# Side-chain replacements in a nanobody designed against a Rap1a immunity protein domain

Target, a Rap1a immunity protein domain-containing protein from Aestuariivirga litoralis: MSQSGVMTGADLLDICQPQTIDPVYRLKLSECTGYIIGVSDTFDCKNKALGFNWDSARFNNQQKLVATVIEWMHFHPNYLHYQASGLVASALAGTYPCPSSIAGQ

Starting binder, a nanobody (VHH): QVQLQESGGGLVQAGGSLRLSCAASGNISSFILMGWYRQAPGKEREFVAGINSNGDTNYADSVKGRFTISRDNAKNTVYLQMNSLKPEDTAVYYCAVYKRGTSDIVYGNFYWGQGTQVTVSS

Predicted starting complex, target first:
């Protein structure tokens, strides 16, 4: 884990994929889910900020949403040293793009 | 359970080419990501190339322009074409796949092959 005080993408992935024999297995999975869902609640197609938005109307399964973010982060291992919140936002924006009719905002 | 078998490693002179193959058991539709990592003696394992289920690719900066990853879904096989090889590319190359999890492994897990040695002589 980084000593900078900022959670990196690598730190988040470690929390999201604990070994099943880990005595805090369920706590780590809850932390993973809470982090990713928390970021997902920050922007939508009407509330673009910091260059990110995503179509939250497509969110219909929290476990699938979290799994999608984890998969995206594993596909981009070169970026895992960056701050986790930015990587989650990047994954959401890339996976759930806003409709073209709103993109002008 | 996923079983991975790498092939195509060997000894090659600098500037040469090799093509690595990784055959996977099981249904490829459950493999979200497939890729290659490498580990040189005394160093940490590092990412080389990856390909997702959409066919998008990603490469380590050190291999961009020289290596190409591809997959053949009908054969459950991923390939790594390595051109313009350098002595710095000498390592054991590992195939890896990421499979979406079950209820016991909620978000998925990586499975690794045994590795294949690539040696690039000057």
């Amino acid at each position: 884990m980084s000593q900078s005080g900022v959670m990196t993408g690598a730190d988040l992935l470690d929390i999201c994929q604990p070994q099943t024999i880990d005595p805090v297995y369920r706590l780590k999975l809850s932390e993973c889910t809470g982090y990713i869902i928390g970021v997902s609640d920050t922007f939508d197609c009407k509330n673009k900020a910091l260059g990110f938005n995503w179509d939250s109307a497509r969110f219909n399964n929290q476990q699938k949403l979290v799994a999608t973010v984890i998969e995206w982060m594993h596909f981009h291992p070169n970026y895992l040293h960056y701050q986790a919140s930015g990587l989650v936002a990047s994954a959401l924006a890339g996976t759930y793009p806003c409709p073209s009719s709103i993109a002008g905002q | 359970q996923v079983q991975l078998q790498e092939s195509g490693g060997g000894l090659v002179q600098a500037g040469g080419s090799l093509r690595l193959s990784c055959a996977a058991s099981g249904n490829i539709s459950s493999f979200i990501l497939m890729g290659w990592y490498r580990q040189a003696p005394g160093k940490e394992r590092e990412f080389v190339a990856g390909i997702n289920s959409n066919g998008d690719t990603n490469y380590a900066d050190s291999v961009k322009g020289r290596f190409t990853i591809s997959r053949d879904n009908a054969k459950n096989t991923v390939y790594l074409q390595m051109n313009s090889l350098k002595p710095e590319d000498t390592a054991v190359y590992y195939c890896a796949v990421y499979k979406r999890g079950t209820s016991d492994i909620v978000y998925g897990n990586f499975y690794w092959g045994q590795g294949t040695q690539v040696t690039v002589s000057s």

The site is largely helical. On the target, Leu29, Val66, Ala67 and Ile70 form a nonpolar patch, with Gln17 nearby, while Glu71, His74 and Phe75 offer a negative charge and aromatic rings. The starting binder meets the nonpolar patch with CDR3, Phe75 with CDR1 and CDR2, and Glu71 and His74 with CDR1 and CDR3. Residues are numbered sequentially along each chain, without an antibody numbering scheme.

All structures and effects on binding are computed rather than measured. Each design is made from the running best, initially the starting binder, and compared with it. Replacements are always in the binder.

## CDR2 and the surroundings of target Phe75

Introduced together, p.Asn58Tyr, p.Tyr59Asn and p.Phe110Thr are predicted to impair binding. Binder Asn58 originally packs against target Phe75 and hydrogen-bonds to its backbone, Tyr59 grazes target Asn78, and Phe110 rests on target His74. The variant has no reliable modelled pose. Losing the amide at 58 or the ring at 110 could be responsible, but the effects cannot be separated.

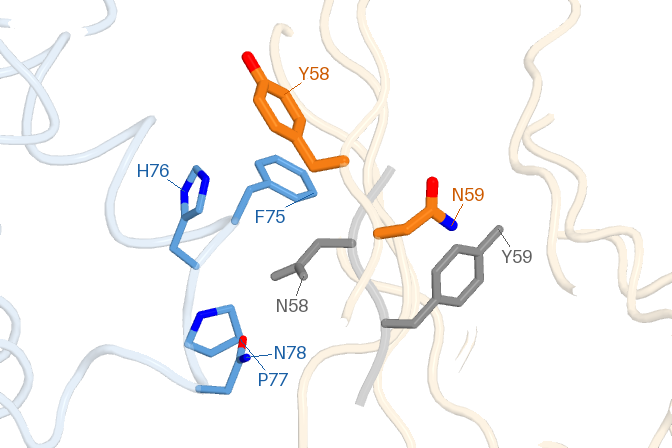
The p.Asn58Tyr and p.Tyr59Asn replacements beside target Phe75, His76, Pro77 and Asn78, with old side chains gray, new ones orange and target residues blue. Throughout, dashed lines are the polar contacts of just the one model drawn; some don't hold up in repeat predictions, and the text doesn't count them.

For p.Asn52Ile, p.Asp56Glu and p.Asp104Asn, the prediction is much poorer binding. Binder Asn52 and Asp56 both lie against target Phe75, whereas Asp104 in CDR3 only brushes target Thr20 and Tyr25. No dependable pose emerges. A branched or lengthened side chain beside Phe75 may disturb a close fit, although no single replacement can be blamed.

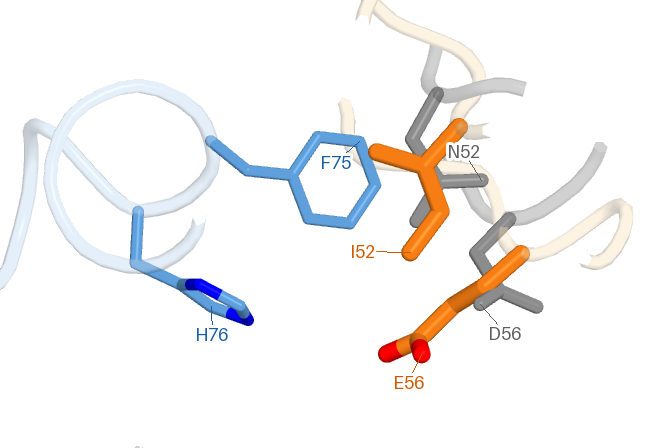
The p.Asp56Glu and p.Asn52Ile replacements near target Phe75 and His76.

With p.Asp56Asn and p.Tyr59Asn, the modelled complex seems just as tightly bound. Binder Asn56 packs on target Phe75 as the aspartate does, Asn59 keeps the faint contact with target Asn78, and binder Tyr107 additionally reaches target Gln63. The charge at 56 therefore appears dispensable when shape is preserved, and the earlier loss more probably arises at 58 or 110 than at 59. The starting binder remains the running best.

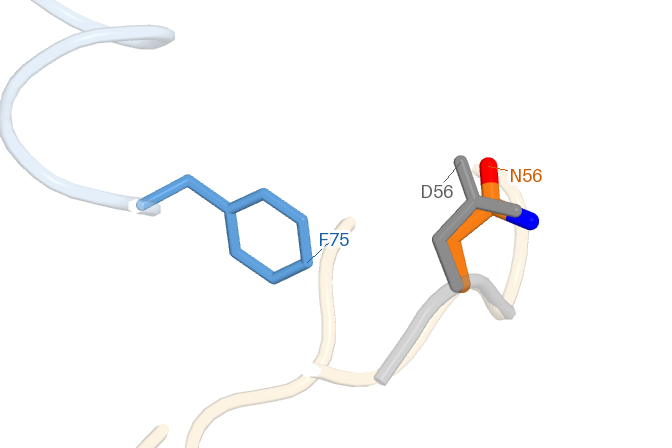
The p.Asp56Asn replacement beside target Phe75.

What p.Ile51Pro and p.Ile105Val do to predicted binding is reduce it sharply. Binder Ile51 has only marginal contact with target Phe75, as does Ile105 with target Tyr25, and the variant cannot be placed with confidence. Lost contacts explain little here. Proline restricts the backbone and removes its amide hydrogen, so it may distort the strand entering CDR2, though the valine could also contribute.

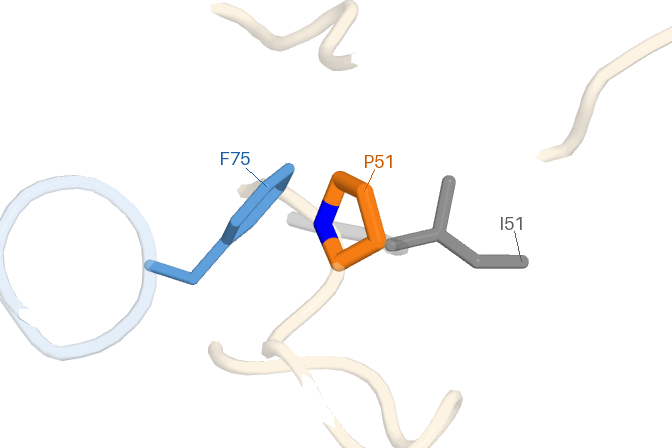
The p.Ile51Pro replacement near target Phe75.

## CDR3 and its neighbours, from target Gln17 to Phe75

Consider p.Asn109Asp. The binder's predicted affinity for the target is raised, and this design becomes the running best. Before and after, this CDR3 residue makes only glancing contact with target Gln17, so the contacts do not account for the gain. The added negative charge might influence the conformation of the loop.

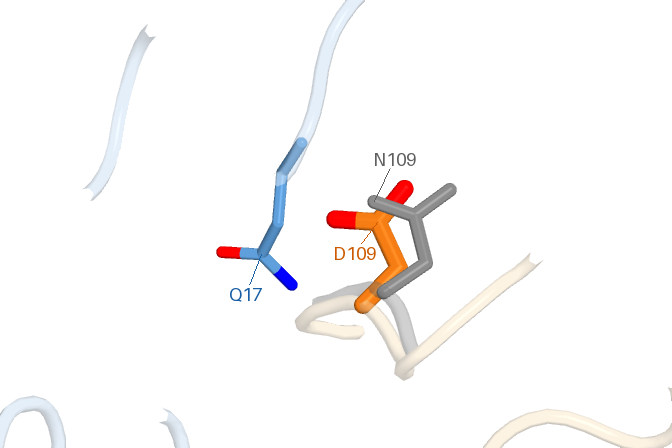
The p.Asn109Asp replacement near target Gln17.

Swapped into the running best, p.Arg100Leu severely impairs computed binding. Binder Arg100 in CDR3 forms a salt bridge with target Glu71. Leucine has neither the charge nor the reach to do so, and the variant lacks a credible pose. Since nothing else is replaced, the result suggests that this ion pair anchors the interface.

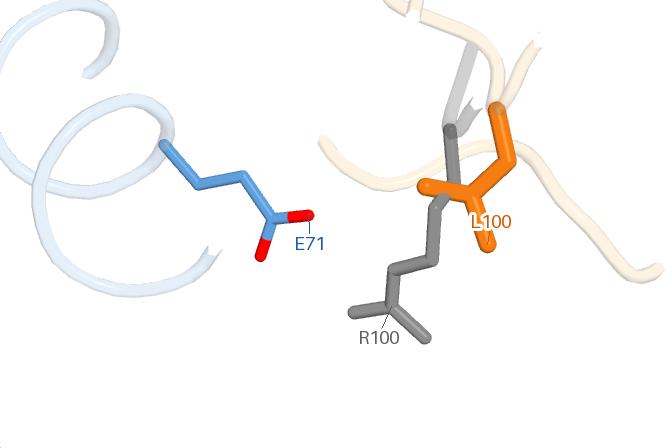
The p.Arg100Leu replacement opposite target Glu71, with the variant superimposed on the earlier pose.

The predicted result of p.Asn52Val is far poorer binding. Binder Asn52 in CDR2 packs on target Phe75, and with valine no convincing pose is found. A nonpolar residue might seem a natural partner for a phenyl ring, but the planar, polar amide may fit it better or help to hold the loop in shape. This also makes isoleucine at 52 a plausible cause of the earlier loss.

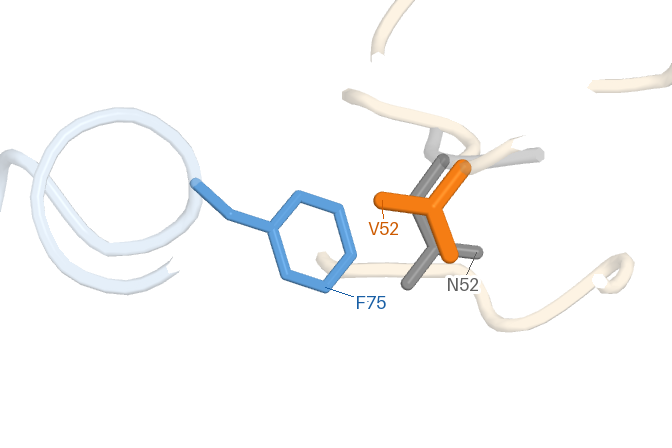
The p.Asn52Val replacement beside target Phe75.

With p.Val106Phe and p.Tyr107Lys, the complex seems more tightly bound in the prediction, and both are carried forward. In the preceding running best, binder Tyr107 covers target Val66, Ala67 and Ile70, while Val106 merely skims target Tyr25. Now Phe106 packs on target Leu29, Val66 and Ile70 and makes a backbone hydrogen bond to target Gln17, leaving Lys107 in light contact with target Gln17, Thr20 and Tyr25.

CDR3 thus appears to shift, presenting a different aromatic ring to the nonpolar patch and leaving the charged lysine at the margin. Binder Ile105 also gains packing on target Gln63, while binder Phe47 and the backbone of Tyr59 engage target Asn78. The improvement belongs to the pair, since neither replacement is tested alone.

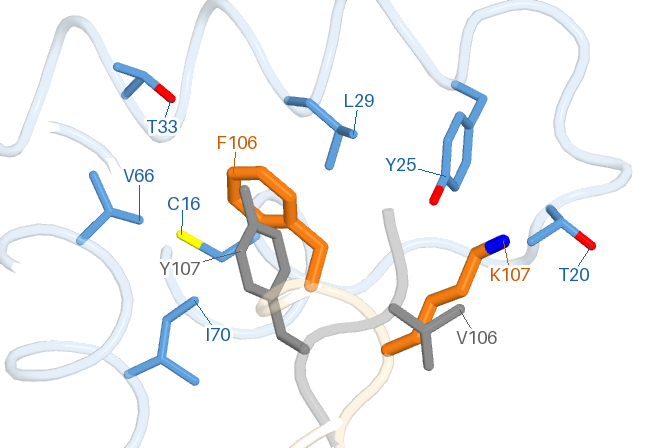
The p.Tyr107Lys and p.Val106Phe replacements among target Thr20, Tyr25, Leu29, Val66 and Ile70, with the old binder superimposed on the new pose.

The combined effect of p.Arg100Asn, p.Ile105Asn and p.Phe110Lys is to reduce predicted binding greatly. Binder Asn100 scarcely reaches target Glu71, so the salt bridge is gone. Ile105 packs on target Gln63, Val66 and Ala67, but its polar substitute only grazes target Tyr25. Lys110 gives up the contact with target His74 and finds no stable partner. Binder Phe106 gains contact with target Gln63, while the backbone of binder Gly108 loses its hydrogen bond to target Gln17. Removing the arginine may suffice to explain the result, given the leucine variant.

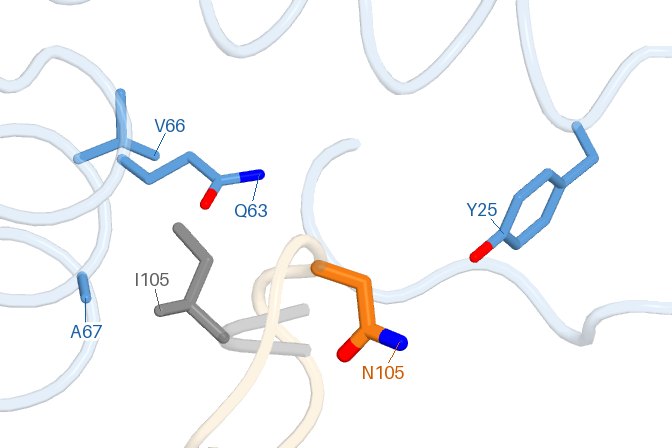
The p.Ile105Asn replacement with target Tyr25, Gln63, Val66 and Ala67.

## The rim of CDR2 and the face toward target His74 and Phe75

Consider p.Asn54Tyr. Relative to the running best, computed affinity is lowered. Neither side chain at this CDR2 position holds a steady contact with the target. The backbone hydrogen bond from binder Phe106 to target Gln17 disappears, but it involves another loop, and the contacts give no direct explanation.

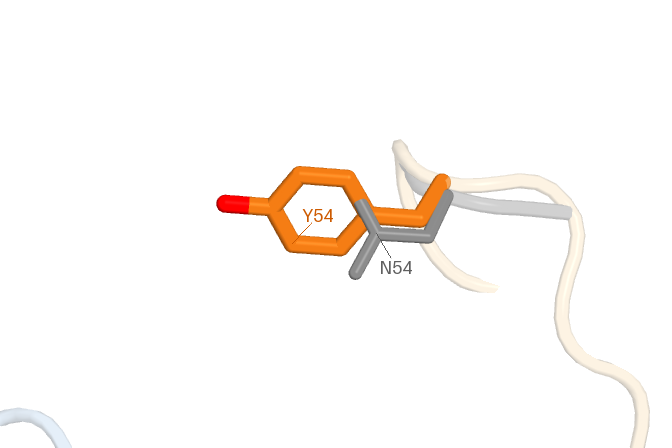
The p.Asn54Tyr replacement, with no target residue near enough to be drawn.

Introducing p.Thr57Arg and p.Tyr98Asp is predicted to impair binding heavily. Binder Thr57 is barely in contact with target Phe75, whereas Tyr98 in CDR3 hydrogen-bonds to target Gln17 and packs on target His74. No trustworthy pose is obtained. Aspartate removes the ring and brings a negative charge near target Glu71, making it the likelier cause, although it is not isolated.

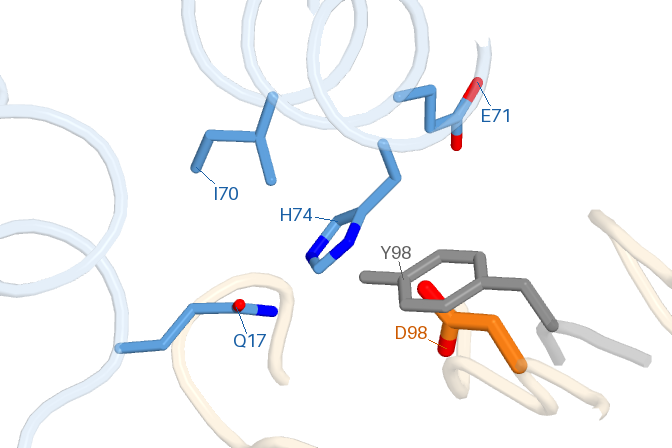
The p.Tyr98Asp replacement among target Gln17, Ile70, Glu71 and His74.

For p.Leu33Arg and p.Asn52Asp, the computed outcome is poorer binding. Binder Leu33 in CDR1 packs on target His74 and Phe75. Arg33 keeps Phe75 but leaves His74, reaching target Trp72 and hydrogen-bonding to target Thr95, while Asp52 loses its hold on Phe75. Binder Tyr37, Asn58 and Tyr98 gain contacts with target His74, His76 and Phe75, respectively, but binder Ile32, Phe47 and Asp56 lose theirs with target Glu71, Asn78 and Phe75. The charged pair seems to reposition the binder, and the new contacts evidently do not compensate.

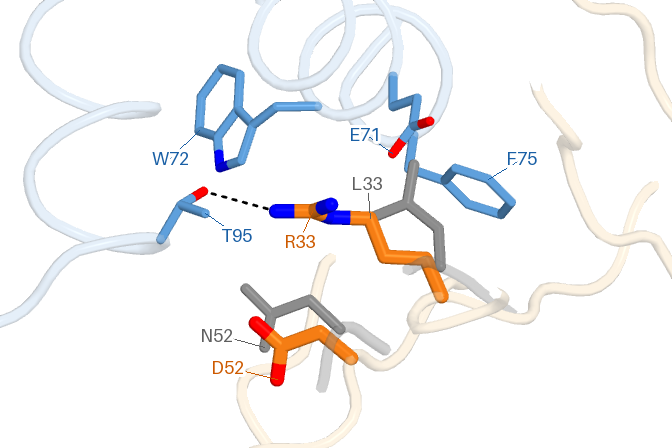
The p.Leu33Arg and p.Asn52Asp replacements with target Glu71, Trp72, Phe75 and Thr95, the old binder being superimposed on the new pose.

With p.Leu33Val, the modelled complex seems about as tightly bound, and the running best is unchanged. The shorter binder side chain still packs on target Phe75 but no longer on His74. The backbone bond between binder Phe106 and target Gln17 is also lost. Neither contact appears essential, which weakens that bond as an explanation for the result at position 54.

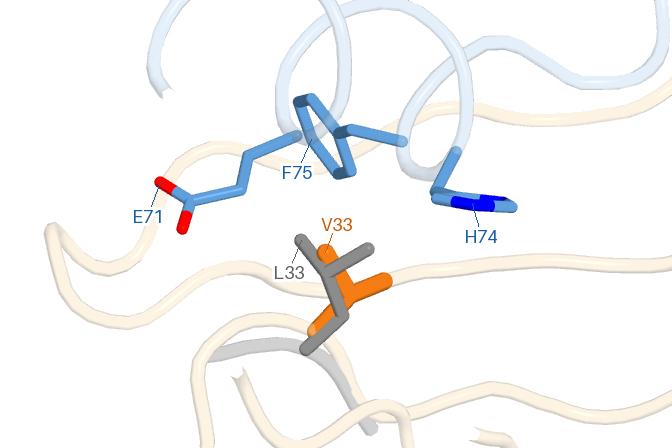
The p.Leu33Val replacement near target Glu71, His74 and Phe75.

Together, p.Asn52Leu and p.Asp56Ile cut predicted binding substantially. The small polar binder residues lying against target Phe75 both become aliphatic, and the pose is no longer well defined. The result agrees with an apparent preference for asparagine at 52, and so says little about isoleucine at 56.

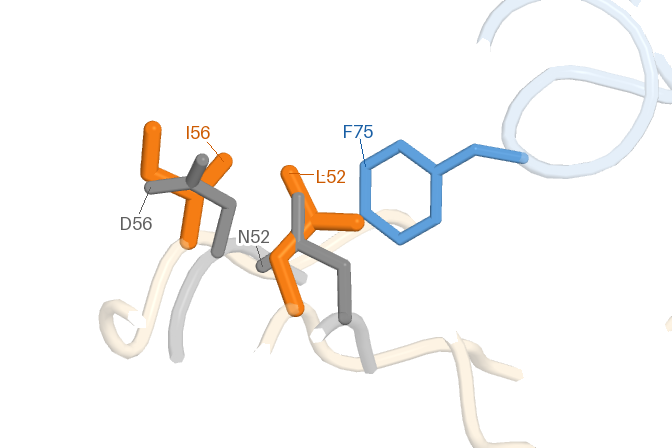
The p.Asn52Leu and p.Asp56Ile replacements beside target Phe75.

Consider p.Thr57Ala. Predicted affinity is neither raised nor lowered appreciably, and the replacement is not retained. Alanine, like threonine, only skirts target Phe75, so the hydroxyl at this binder position seems to contribute little.

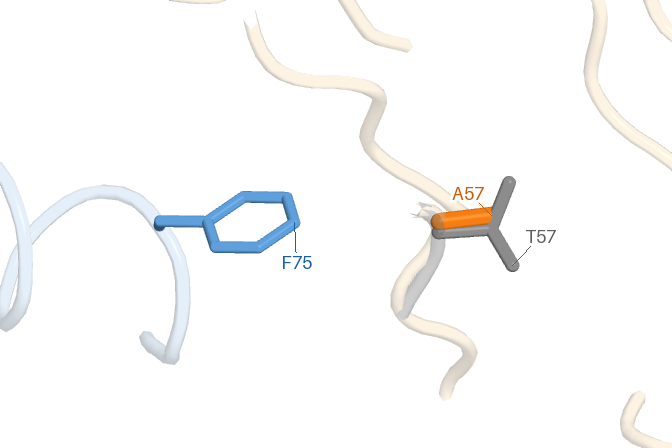
The p.Thr57Ala replacement near target Phe75.

## Around target Glu71 and His74

Swapped into the running best, p.Leu33Val, p.Ser53Arg and p.Phe110Tyr boost predicted binding, and all are carried forward. Binder Ser53 in CDR2 has no lasting target contact, whereas Arg53 joins Arg100 in forming a salt bridge with target Glu71. Tyr110 preserves the ring packing on target His74 and adds a hydrogen bond to it. Val33 again keeps Phe75 and releases His74, and the backbones of binder Phe106 and Gly108 lose their bonds to target Gln17. Because the valine alone is neutral, the gain probably comes from the arginine, the tyrosine or both.

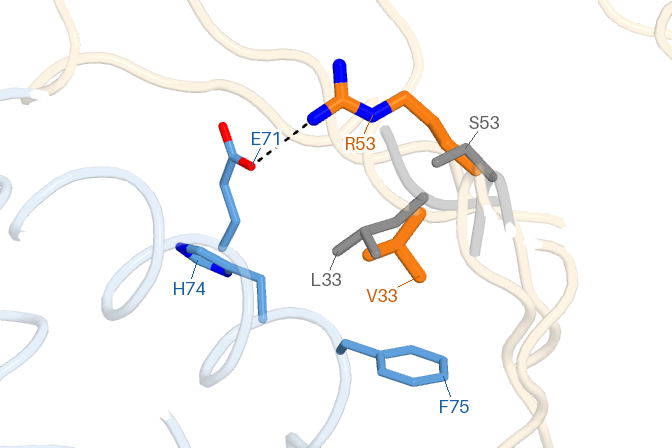
The p.Leu33Val and p.Ser53Arg replacements with target Glu71, His74 and Phe75.

The prediction for p.Gly50Tyr, p.Asn52Leu and p.Tyr98Thr is much weaker binding. Binder Gly50 lightly touches target Phe75, Asn52 packs on it, and Tyr98 hydrogen-bonds to target Gln17 and His74 while resting on the latter. The variant yields no reliable pose. Crowding at 50, loss of the amide at 52 and loss of the ring at 98 are all plausible causes.

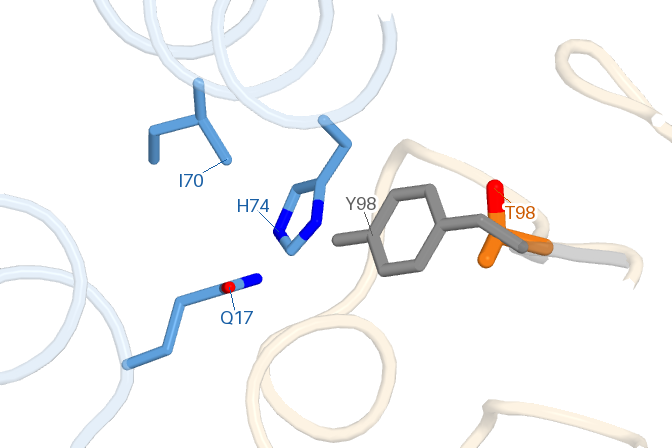
The p.Tyr98Thr replacement near target Gln17, Ile70 and His74, with the variant superimposed on the earlier pose.

## What the target asks of a binder

The best design overall carries p.Leu33Val, p.Ser53Arg, p.Val106Phe, p.Tyr107Lys, p.Asn109Asp and p.Phe110Tyr. It is predicted to bind far better than the starting binder, although confidence in its modelled interface is only moderate.

Its sequence: QVQLQESGGGLVQAGGSLRLSCAASGNISSFIVMGWYRQAPGKEREFVAGINRNGDTNYADSVKGRFTISRDNAKNTVYLQMNSLKPEDTAVYYCAVYKRGTSDIFKGDYYWGQGTQVTVSS

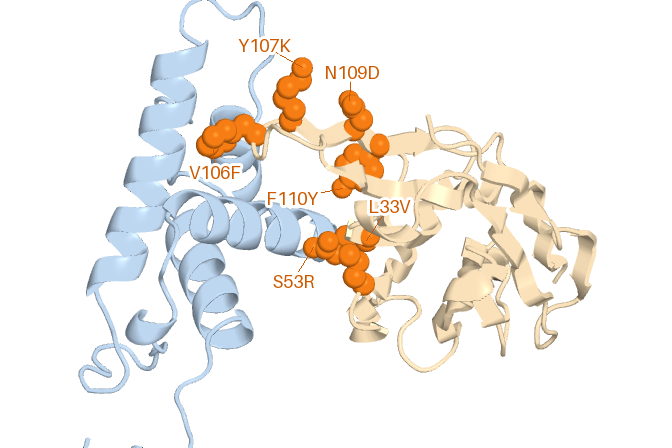
The whole final complex, with the target pale blue, the binder pale orange and side chains that differ from the start as orange spheres.

The predictions favor positive charge opposite target Glu71, supplied by binder Arg100 and, with less direct evidence, Arg53. They favor aromatic hydrogen-bonding residues, Tyr98 and Tyr110, at target His74, and nonpolar CDR3 side chains, Ile105 and Phe106, over target Leu29, Val66, Ala67 and Ile70. Lys107 accompanies that arrangement at the margin, and Asp109 helps for reasons the contacts do not reveal.

Around target Phe75, the predictions favor compact side chains: asparagine at binder positions 52 and 58, aspartate or asparagine at 56, and leucine or valine at 33. The clearest things to avoid, each shown by a single replacement, are removing the arginine at 100, placing an aliphatic residue such as valine at 52 and, less severely, placing tyrosine at 54. Proline at 51, arginine at 33 and loss of the rings at 98 or 110 also accompany weaker predicted binding, though only in combination with other replacements.